# Mutating a minibinder against a MarR-type helix-turn-helix protein

Target, an HTH marR-type domain-containing protein from the Terrabacteria group (possibly a single domain of it): MDDGDPDAGLFGDTRLTATGLFFEAHDGLVAKLAPTMDRAGLSPLDFGALMRLTRSPGGRLRMTDLAAQLFLSTSGVTRVVDRLQRGGLVRRESSADDRRSTYAVLTADGTDRLRGVLADHLDDIERWFTGLYTAQDLGDLITALRTLRDAVHPNAAKNTAPPSTASESAVEPSGPTGT

Starting design, a 70-residue minibinder: MNKYYKKYKKKFKKLSKKLINEADPEEFEKIYDELMRVADQILSLGLPIEEYDKMLDEVDEVYEEYKARQ

In silico complex, binder last:
């Protein structure tokens, strides 16, 4: 943007720059991370669902909670779970407390599939995202992204917020979560 | 408009046409699975959830009819 233009203050507003950079970076990163997931036969929602289940106690979540955490409708979560169930990666289970409640439950095959893709996926993340920063700057970025997520998608933090421990750090991108 | 979004939208349309016209069950299932992965990519690139569900309602109907014939 041209700083000498009378409209530069309006069209160069930092709020527009920040929002634009976020979506541009998001779009580029989604494109860079897709090939590994495509080779594994996993959609972004498949991977997201498997990760949510892995991080939940007992490897299980109510269908309604999984939908909320993935920002999906009831139909959307049903499609994802149906697909994962056909692949043997997830199963459905009735609640002992409420027979009307259905749980999605990670299977051993689902854990193995996720384990099988994570090494390459983490390498892609390091190459295209986390490896671009110092440890300090990445830690600051993680804090900033959590602030944004909690304001605009608070359900992603519910019921699957892992304890701040070393074991969680092994699953997420490297960052100073324990410092 | 995002070029990856446009690419996936075009692929979704192509796969949808193939799905409707596919009589072989094994090929139908393969096209359906790929179609669903493409739909999820479109969602990840910013398609609103209501539009995602609407886009897939028609696919769901085709799949239900296919299952009824099996």
């Amino acid at each position: 943007m041209d700083d000498g233009d009378p409209d530069a203050g309006l069209f160069g507003d930092t709020r527009l720059t920040a929002t634009g950079l976020f979506f541009e970076a998001h779009d580029g990163l989604v494109a860079k991370l897709a090939p590994t997931m495509d080779r594994a036969g996993l959609s972004p929602l498949d991977f997201g669902a498997l990760m949510r289940l892995t991080r939940s106690p007992g490897g299980r979540l109510r269908m309604t909670d999984l939908a909320a955490q993935l920002f999906l409708s009831t139909s959307g979560v049903t499609r994802v779970v149906d697909r994962l169930q056909r692949g043997g990666l997830v199963r459905r289970e009735s609640s002992a407390d409420d027979r009307r409640s259905t749980y999605a439950v990670l299977t051993a095959d689902g854990t193995d599939r996720l384990r099988g893709v994570l090494a390459d996926h983490l390498d892609d993340i390091e190459r295209w995202f986390t490896g671009l920063y110092t440890a300090q700057d990445l830690g600051d970025l993680i804090t900033a992204l959590r602030t944004l997520r909690d304001a605009v998608h608070p359900n992603a933090a519910k019921n699957t917020a892992p304890p701040s421990t070393a074991s969680e750090s092994a699953v997420e991108p490297s960052g100073p979560t324990g410092t | 408009m995002n070029k990856y979004y446009k690419k996936y939208k075009k692929k979704f349309k192509k796969l949808s046409k193939k799905l409707i016209n596919e009589a072989d069950p094994e090929e139908f299932e393969k096209i359906y699975d790929e179609l669903m992965r493409v739909a999820d990519q479109i969602l990840s690139l910013g398609l609103p959830i209501e539009e995602y569900d609407k886009m897939l309602d028609e696919v769901d109907e085709v799949y239900e009819e296919y299952k009824a014939r099996q």

The site on the target included a helical stretch bearing Asp27, Val30, Ala31, Ala34, Met37 and Asp38, then a loop from Gly41 to Ser43 leading into Pro44, Leu45 and Asp46. Another loop presented Phe71, Leu72 and Ser73, followed by a helix with a positively charged face of Arg79, Arg83 and Arg86. The starting binder met this surface mostly with its second and third helices, and its N-terminal end reached the target's Asp27 and Ala31.

All structures were modelled, and every statement about binding is a prediction drawn from the modelled interface, with nothing measured. Each trial was made on the running best and compared with it.

## Trial 1: Asn2 to Ser

Binder Asn2, in the N-terminal loop, had hydrogen-bonded to target Asp27 and was shortened to Ser. Predicted affinity stayed about the same, and the starting design remained the running best.

Ser2 made no steady contact with the target. Packing of binder Leu43 on target Leu45, and of binder Ile49 on target Leu72, also dropped away. The hydrogen bond probably contributed little, as is common for exposed polar pairs at a flexible chain end.

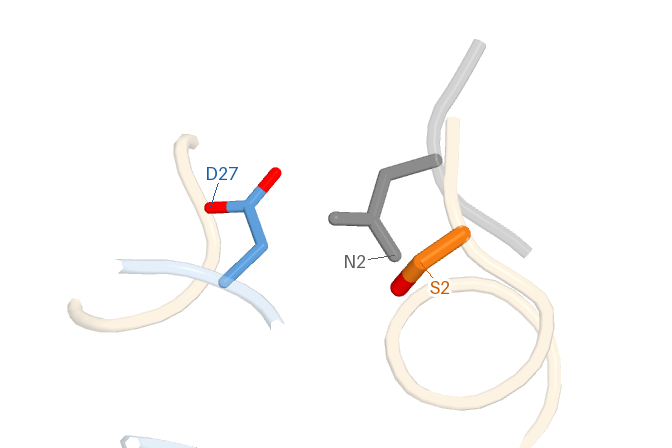
Binder Asn2 to Ser beside target Asp27, with the old side chain in gray, the new one in orange and the target in blue. Dashes in these pictures mark polar contacts in a single prediction; the description keeps to bonds found in a majority of the models.

## Trial 2: Asn2 to Gln and Asp33 to Ser

Binder Asn2, the partner of target Asp27, became Gln. Asp33, in the binder's second helix, had formed a salt bridge with target Arg86 and became Ser. The calculation strongly disfavored the pair, and it was dropped.

Neither new residue held a steady target contact. Binder Tyr4 lost target Ala31, and binder Arg37 shifted from target Gly41 toward Asp38. Since losing the Asn2 hydrogen bond had been tolerated in trial 1, the missing salt bridge was the likelier cause, although neither mutation was tested alone.

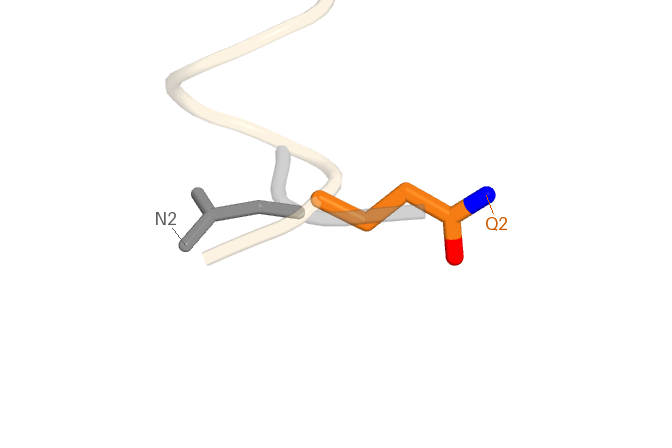
Binder Asn2 to Gln, with the old binder laid onto the new pose and no target residue near enough to draw.

## Trial 3: Asn2 to Arg and Leu56 to Asp

This trial put Arg in place of binder Asn2, next to target Asp27, and Asp in place of Leu56, which had rested against target Arg79 from the binder's third helix. Predicted affinity fell sharply, so neither mutation was kept.

The binder could no longer be placed on the target with confidence. Each new charge was opposite to that of its target neighbor, yet this apparent match was not enough. The trial alone could not show which mutation was responsible.

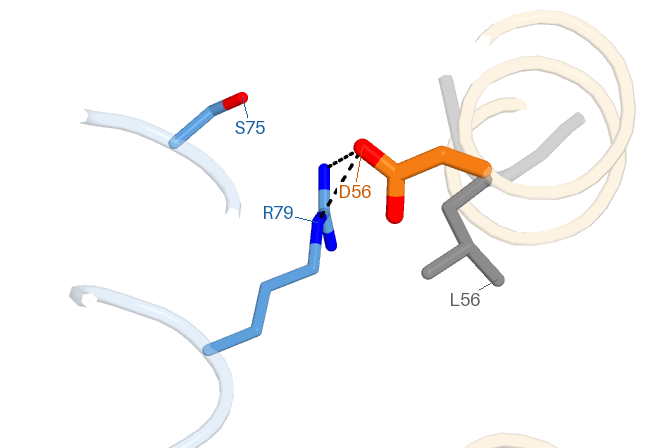
Binder Leu56 to Asp, shown with target Ser75 and Arg79.

## Trial 4: Tyr4 to Pro

Tyr4, early in the binder's first helix, had packed against target Ala31 and was replaced by Pro. The predicted effect was negative, and Tyr4 stayed.

Pro4 still touched Ala31, but binder Arg37 lost its contact with target Gly41, and binder Leu43 lost target Leu45. A broad aromatic ring may have covered the small alanine and its surroundings better than proline could, helping to seat the rest of the binder.

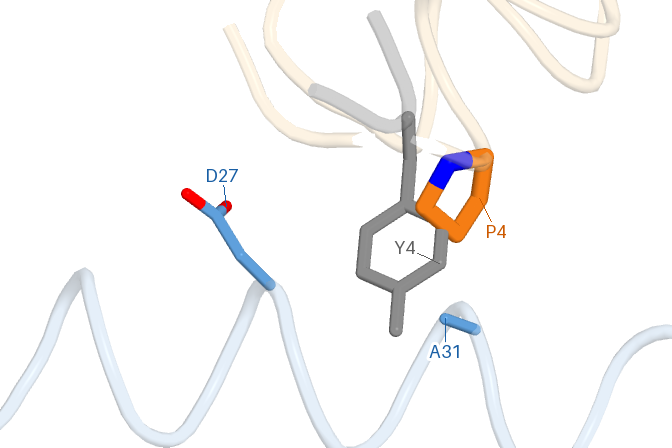
Binder Tyr4 to Pro near target Asp27 and Ala31.

## Trial 5: Leu56 to Asp

Binder Leu56, which lay against target Arg79, was changed to Asp with no other mutation. This was expected to hurt binding badly and was not carried forward.

No reliable bound arrangement emerged, so this mutation was enough to account for trial 3. An arginine has a greasy stem as well as a charged tip, and Leu56 probably suited the stem. Binder Asp53, Asp57 and Asp60 already paired with Arg79, so another carboxylate may have crowded like charges together while removing nonpolar packing.

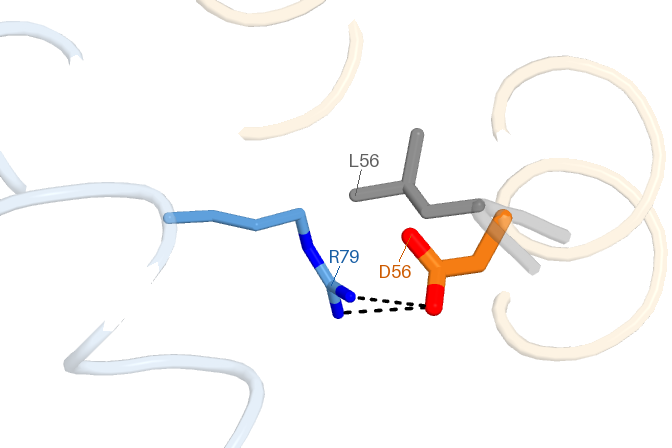
Binder Leu56 to Asp alongside target Arg79.

## Trial 6: Asn2 to Asp, Met36 to Pro, Arg37 to Lys and Leu43 to Asn

Binder Asn2, bonded to target Asp27, became Asp. In the second helix, Met36, against target Arg79 and Arg83, became Pro; Arg37, lying along target Gly41 to Ser43, became Lys; and Leu43, on target Leu45, became Asn. The set was heavily disfavored by the calculation and was discarded.

The model gave no dependable complex. Proline in the middle of a helix disrupts backbone hydrogen bonding, which made Pro36 a natural suspect. However, Asp2 could also have repelled target Asp27, and Asn43 gave up a nonpolar surface.

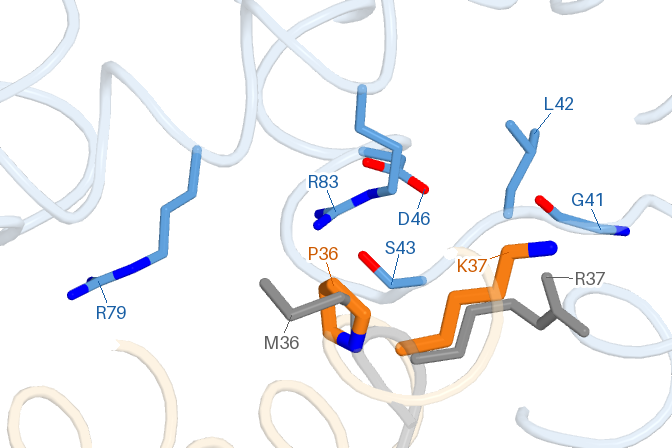
Binder Arg37 to Lys and Met36 to Pro, laid onto the earlier design's pose, with target Gly41 to Ser43, Asp46, Arg79 and Arg83.

## Trial 7: Tyr4 to Arg

Binder Tyr4, the ring resting on target Ala31, was exchanged for Arg. Predicted affinity fell steeply, and the running best was unchanged.

The binder's position became uncertain, despite the nearby target Asp27 that an arginine might have reached. Together with the proline result, this suggested that the position needed a broad, uncharged side chain. The modest Ala31 contact did not by itself explain so large a loss.

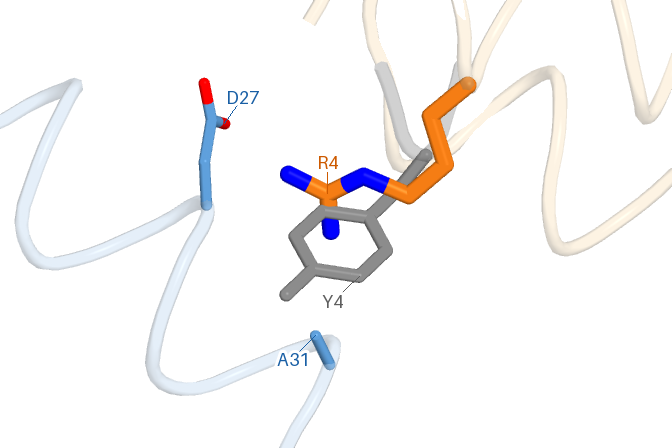
Binder Tyr4 to Arg, with target Asp27 and Ala31.

## Trial 8: Asp33 to Lys, Arg37 to Glu, Asp40 to Val and Asp53 to Leu

Binder Asp33, paired with target Arg86, became Lys, and Arg37, on the target's Gly41 to Ser43 loop, became Glu. Asp40 became Val; it had hydrogen-bonded to target Ser43, packed on Leu45 and formed a salt bridge with Arg83, while sitting close to the like-charged Asp46. Asp53, which had engaged target Ser73 and Arg79, became Leu. The predicted effect was strongly negative, and all four were rejected.

There was no trustworthy docked structure to inspect. Each of the target's interface arginines had lost an acidic partner, and Lys33 would have faced a positive charge. That was a plausible collective cause, though no single mutation could be blamed.

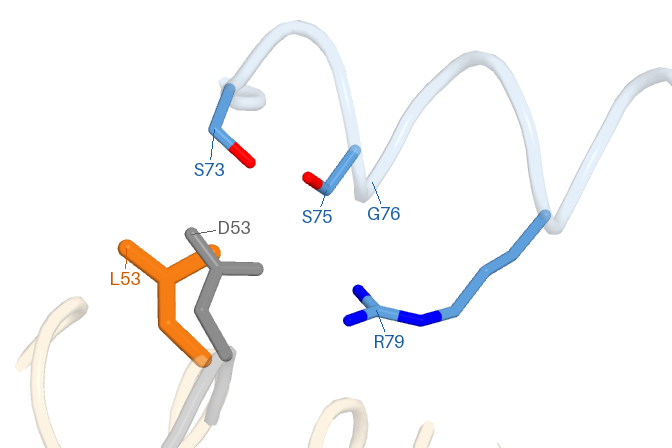
Binder Asp53 to Leu, laid onto the earlier design's pose, among target Ser73, Ser75, Gly76 and Arg79.

## Trial 9: Leu45 to Glu and Ile49 to Leu

Binder Leu45, in the second helix, had packed on target Val30 and became Glu. Ile49, in the third helix, had touched target Leu72 and became Leu. The combination was expected to hurt considerably, so it was set aside.

The calculation found no convincing way to seat the binder. Ile49 to Leu preserved size and hydrophobicity, whereas Glu45 put a charge at a nonpolar contact, making it the more probable cause.

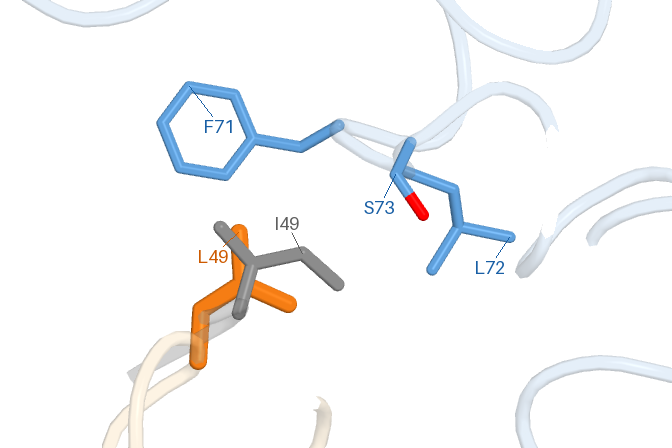
Binder Ile49 to Leu by target Phe71, Leu72 and Ser73.

## Trial 10: Leu45 to Arg

Here binder Leu45, the partner of target Val30, was changed to Arg on its own. The calculation disfavored it by a wide margin, and Leu45 was retained.

Again the complex could not be modelled confidently. Variants with either charge at this position had now fared poorly. A likely explanation was that covering Val30 required a well-fitting nonpolar side chain, since a charged group is costly to take out of water.

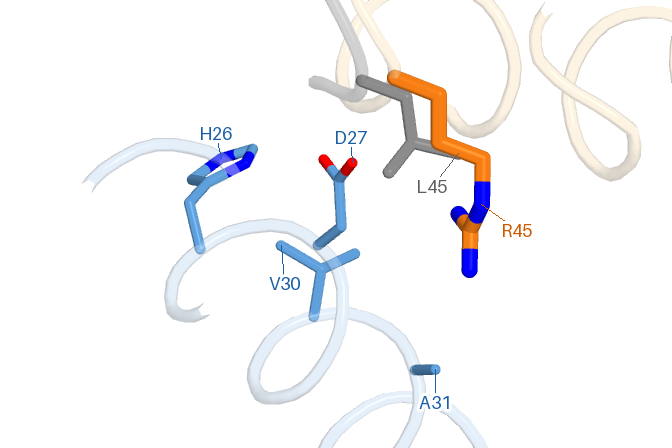
Binder Leu45 to Arg, with target His26, Asp27, Val30 and Ala31.

## Trial 11: Met36 to Gln

Binder Met36 had lain against target Arg79 and Arg83 and was replaced by Gln. Predicted affinity rose, and this variant became the running best.

Gln36 kept the packing on Arg83 and added a hydrogen bond to it. Packing on Arg79 was lost, and binder Leu43 and Ile49 now only grazed the target. Glutamine has roughly methionine's reach and suits a helix, and its amide oxygen can accept a hydrogen bond from arginine, which probably made it the better match.

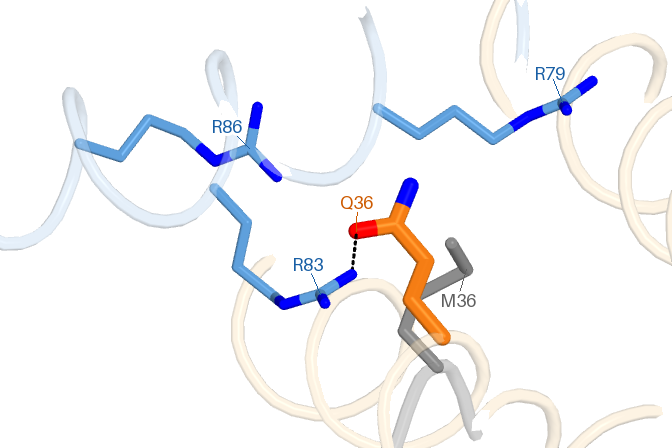
Binder Met36 to Gln facing target Arg79, Arg83 and Arg86.

## Trial 12: Leu43 to Tyr and Ile49 to Leu

Binder Leu43, in faint contact with target Leu45 and Leu72, became Tyr. Ile49, which just brushed target Phe71 and Leu72, became Leu. The calculation favored the pair, and both joined Gln36 in the running best.

Tyr43 packed on target Leu72 and hydrogen-bonded to the backbone of Phe71, while Leu49 remained at the fringe of that loop. Elsewhere, binder Tyr8 gained a hydrogen bond to target Asp38. Tyrosine plausibly suited a loop offering both nonpolar side chains and exposed backbone, but its share of the gain was not isolated.

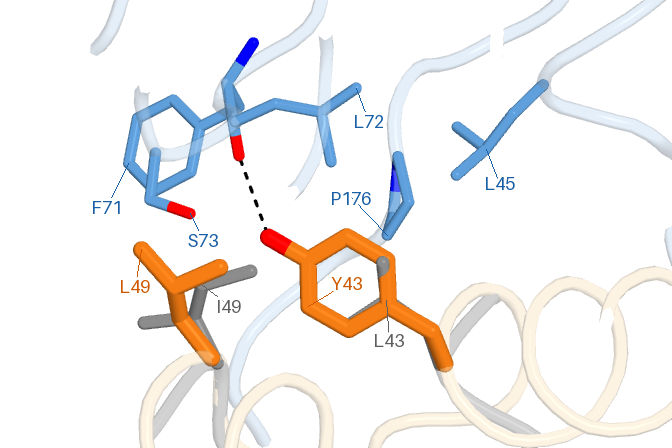
Binder Leu43 to Tyr and Ile49 to Leu, with target Leu45, Phe71, Leu72 and Ser73.

## Trial 13: Tyr32 to Met, Arg37 to Trp, Leu56 to Tyr and Asp60 to Ser

Binder Tyr32, lightly touching target Arg86, became Met, and Arg37, against target Leu42, Ser43 and Arg83, became Trp. Leu56 and Asp60, which had met target Arg79 through packing and a salt bridge respectively, became Tyr and Ser. Predicted affinity fell a long way, and none of these was adopted.

The modelled placement was too uncertain to yield contacts. Bulky rings at positions 37 and 56 may have fitted poorly, and Ser60 removed a charge partner for Arg79, but these effects could not be separated.

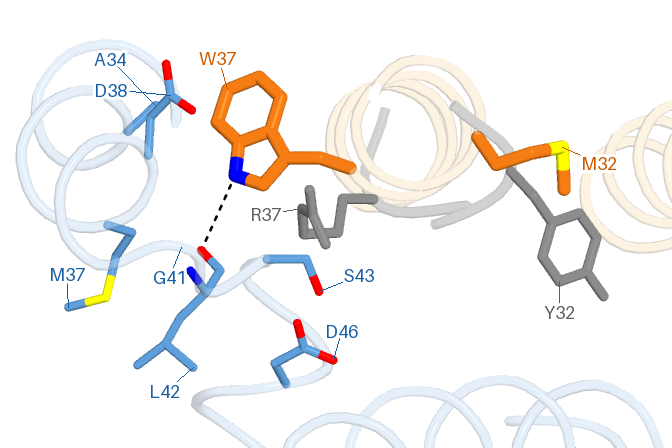
Binder Arg37 to Trp and Tyr32 to Met, with target residues including Met37, Asp38, Leu42 and Ser43.

## Trial 14: Glu26 to Lys, Ile31 to Leu, Gln41 to Trp and Glu51 to Asp

Binder Gln41, in the second helix, had packed on target Pro44 and became Trp. Glu26, Ile31 and Glu51, which had no steady target contacts, became Lys, Leu and Asp respectively. The predicted effect was positive, and all four were carried into the running best.

Trp41 kept the Pro44 contact, spread across target Val30, Ala34 and Met37, and hydrogen-bonded to Asp38. An indole suits such a patch, with a large nonpolar face and an NH that can donate to a carboxylate. The other three residues still made no steady contact, so Trp41 was the likeliest source of the gain, although it was never tested alone.

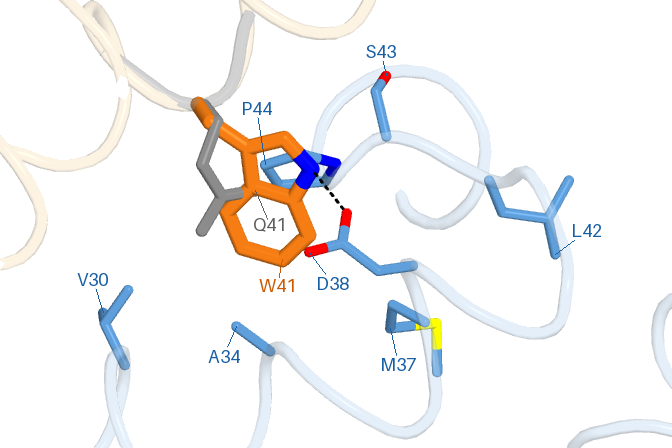
Binder Gln41 to Trp among target Val30, Ala34, Met37, Asp38 and Pro44.

## Trial 15: Asp33 to Glu, Arg37 to Ile, Leu45 to Ile and Leu56 to Pro

Binder Asp33, which touched target Arg83 and paired with Arg86, became Glu. Arg37, against target Leu42, Ser43 and the like-charged Arg83, became Ile. Leu45, on target Val30, became Ile, and Leu56, on target Arg79, became Pro. These mutations were expected to hurt severely, and the running best stood.

No credible bound model resulted. Pro56 could have both distorted the third helix and removed the leucine's packing. The β-branched isoleucines, less at home in a helix than the residues they replaced, may also have contributed.

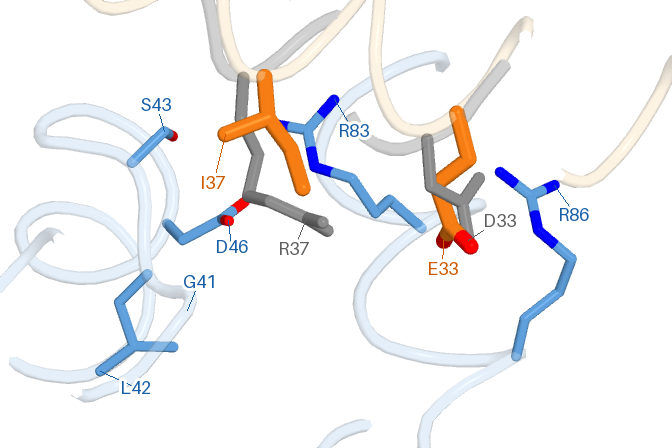
Binder Arg37 to Ile and Asp33 to Glu, with target Leu42, Ser43, Arg83 and Arg86.

## The final design

The best design overall came from trial 14: MNKYYKKYKKKFKKLSKKLINEADPKEFEKLYDELQRVADWIYSLGLPLEDYDKMLDEVDEVYEEYKARQ

It carried Glu26 to Lys, Ile31 to Leu, Met36 to Gln, Gln41 to Trp, Leu43 to Tyr, Ile49 to Leu and Glu51 to Asp. Its predicted affinity was far above that of the starting design, and its interface was modelled with confidence.

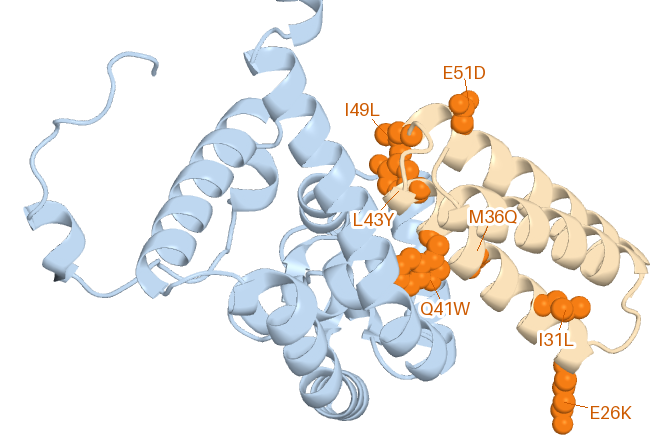
The whole final complex, with the target in pale blue, the binder in pale orange and the side chains that differ from the start as orange spheres.

## What the predictions favored against this target

At the target's arginine face, the predictions favored a mix of charge pairing, hydrogen bonding and packing. Binder Asp33 met Arg86, Asp40 and Gln36 met Arg83, and Asp57, Asp60 and Leu56 met Arg79. Binder Asp40 and Asp53 also hydrogen-bonded to target Ser43 and Ser73. Single mutations supported a neutral amide at position 36 and leucine over aspartate at 56, whereas evidence for the acidic residues came only from combined changes.

On the target's nonpolar patches, the favored designs had uncharged side chains: binder Leu45 on Val30, Tyr4 on Ala31, Trp41 across Val30, Ala34, Met37 and Pro44, and Tyr43 on Leu45 and Leu72. The last two also hydrogen-bonded to target Asp38 and the Phe71 backbone respectively, though both arrived with other mutations. Binder position 2 tolerated losing its hydrogen bond.

The predictions argued against charged replacements for binder Tyr4, Leu45 or Leu56, even with an opposite charge nearby. Variants that stripped acidic partners from the target's arginines, put proline in a helix or replaced binder Arg37 were also disfavored, although most of them changed several residues at once.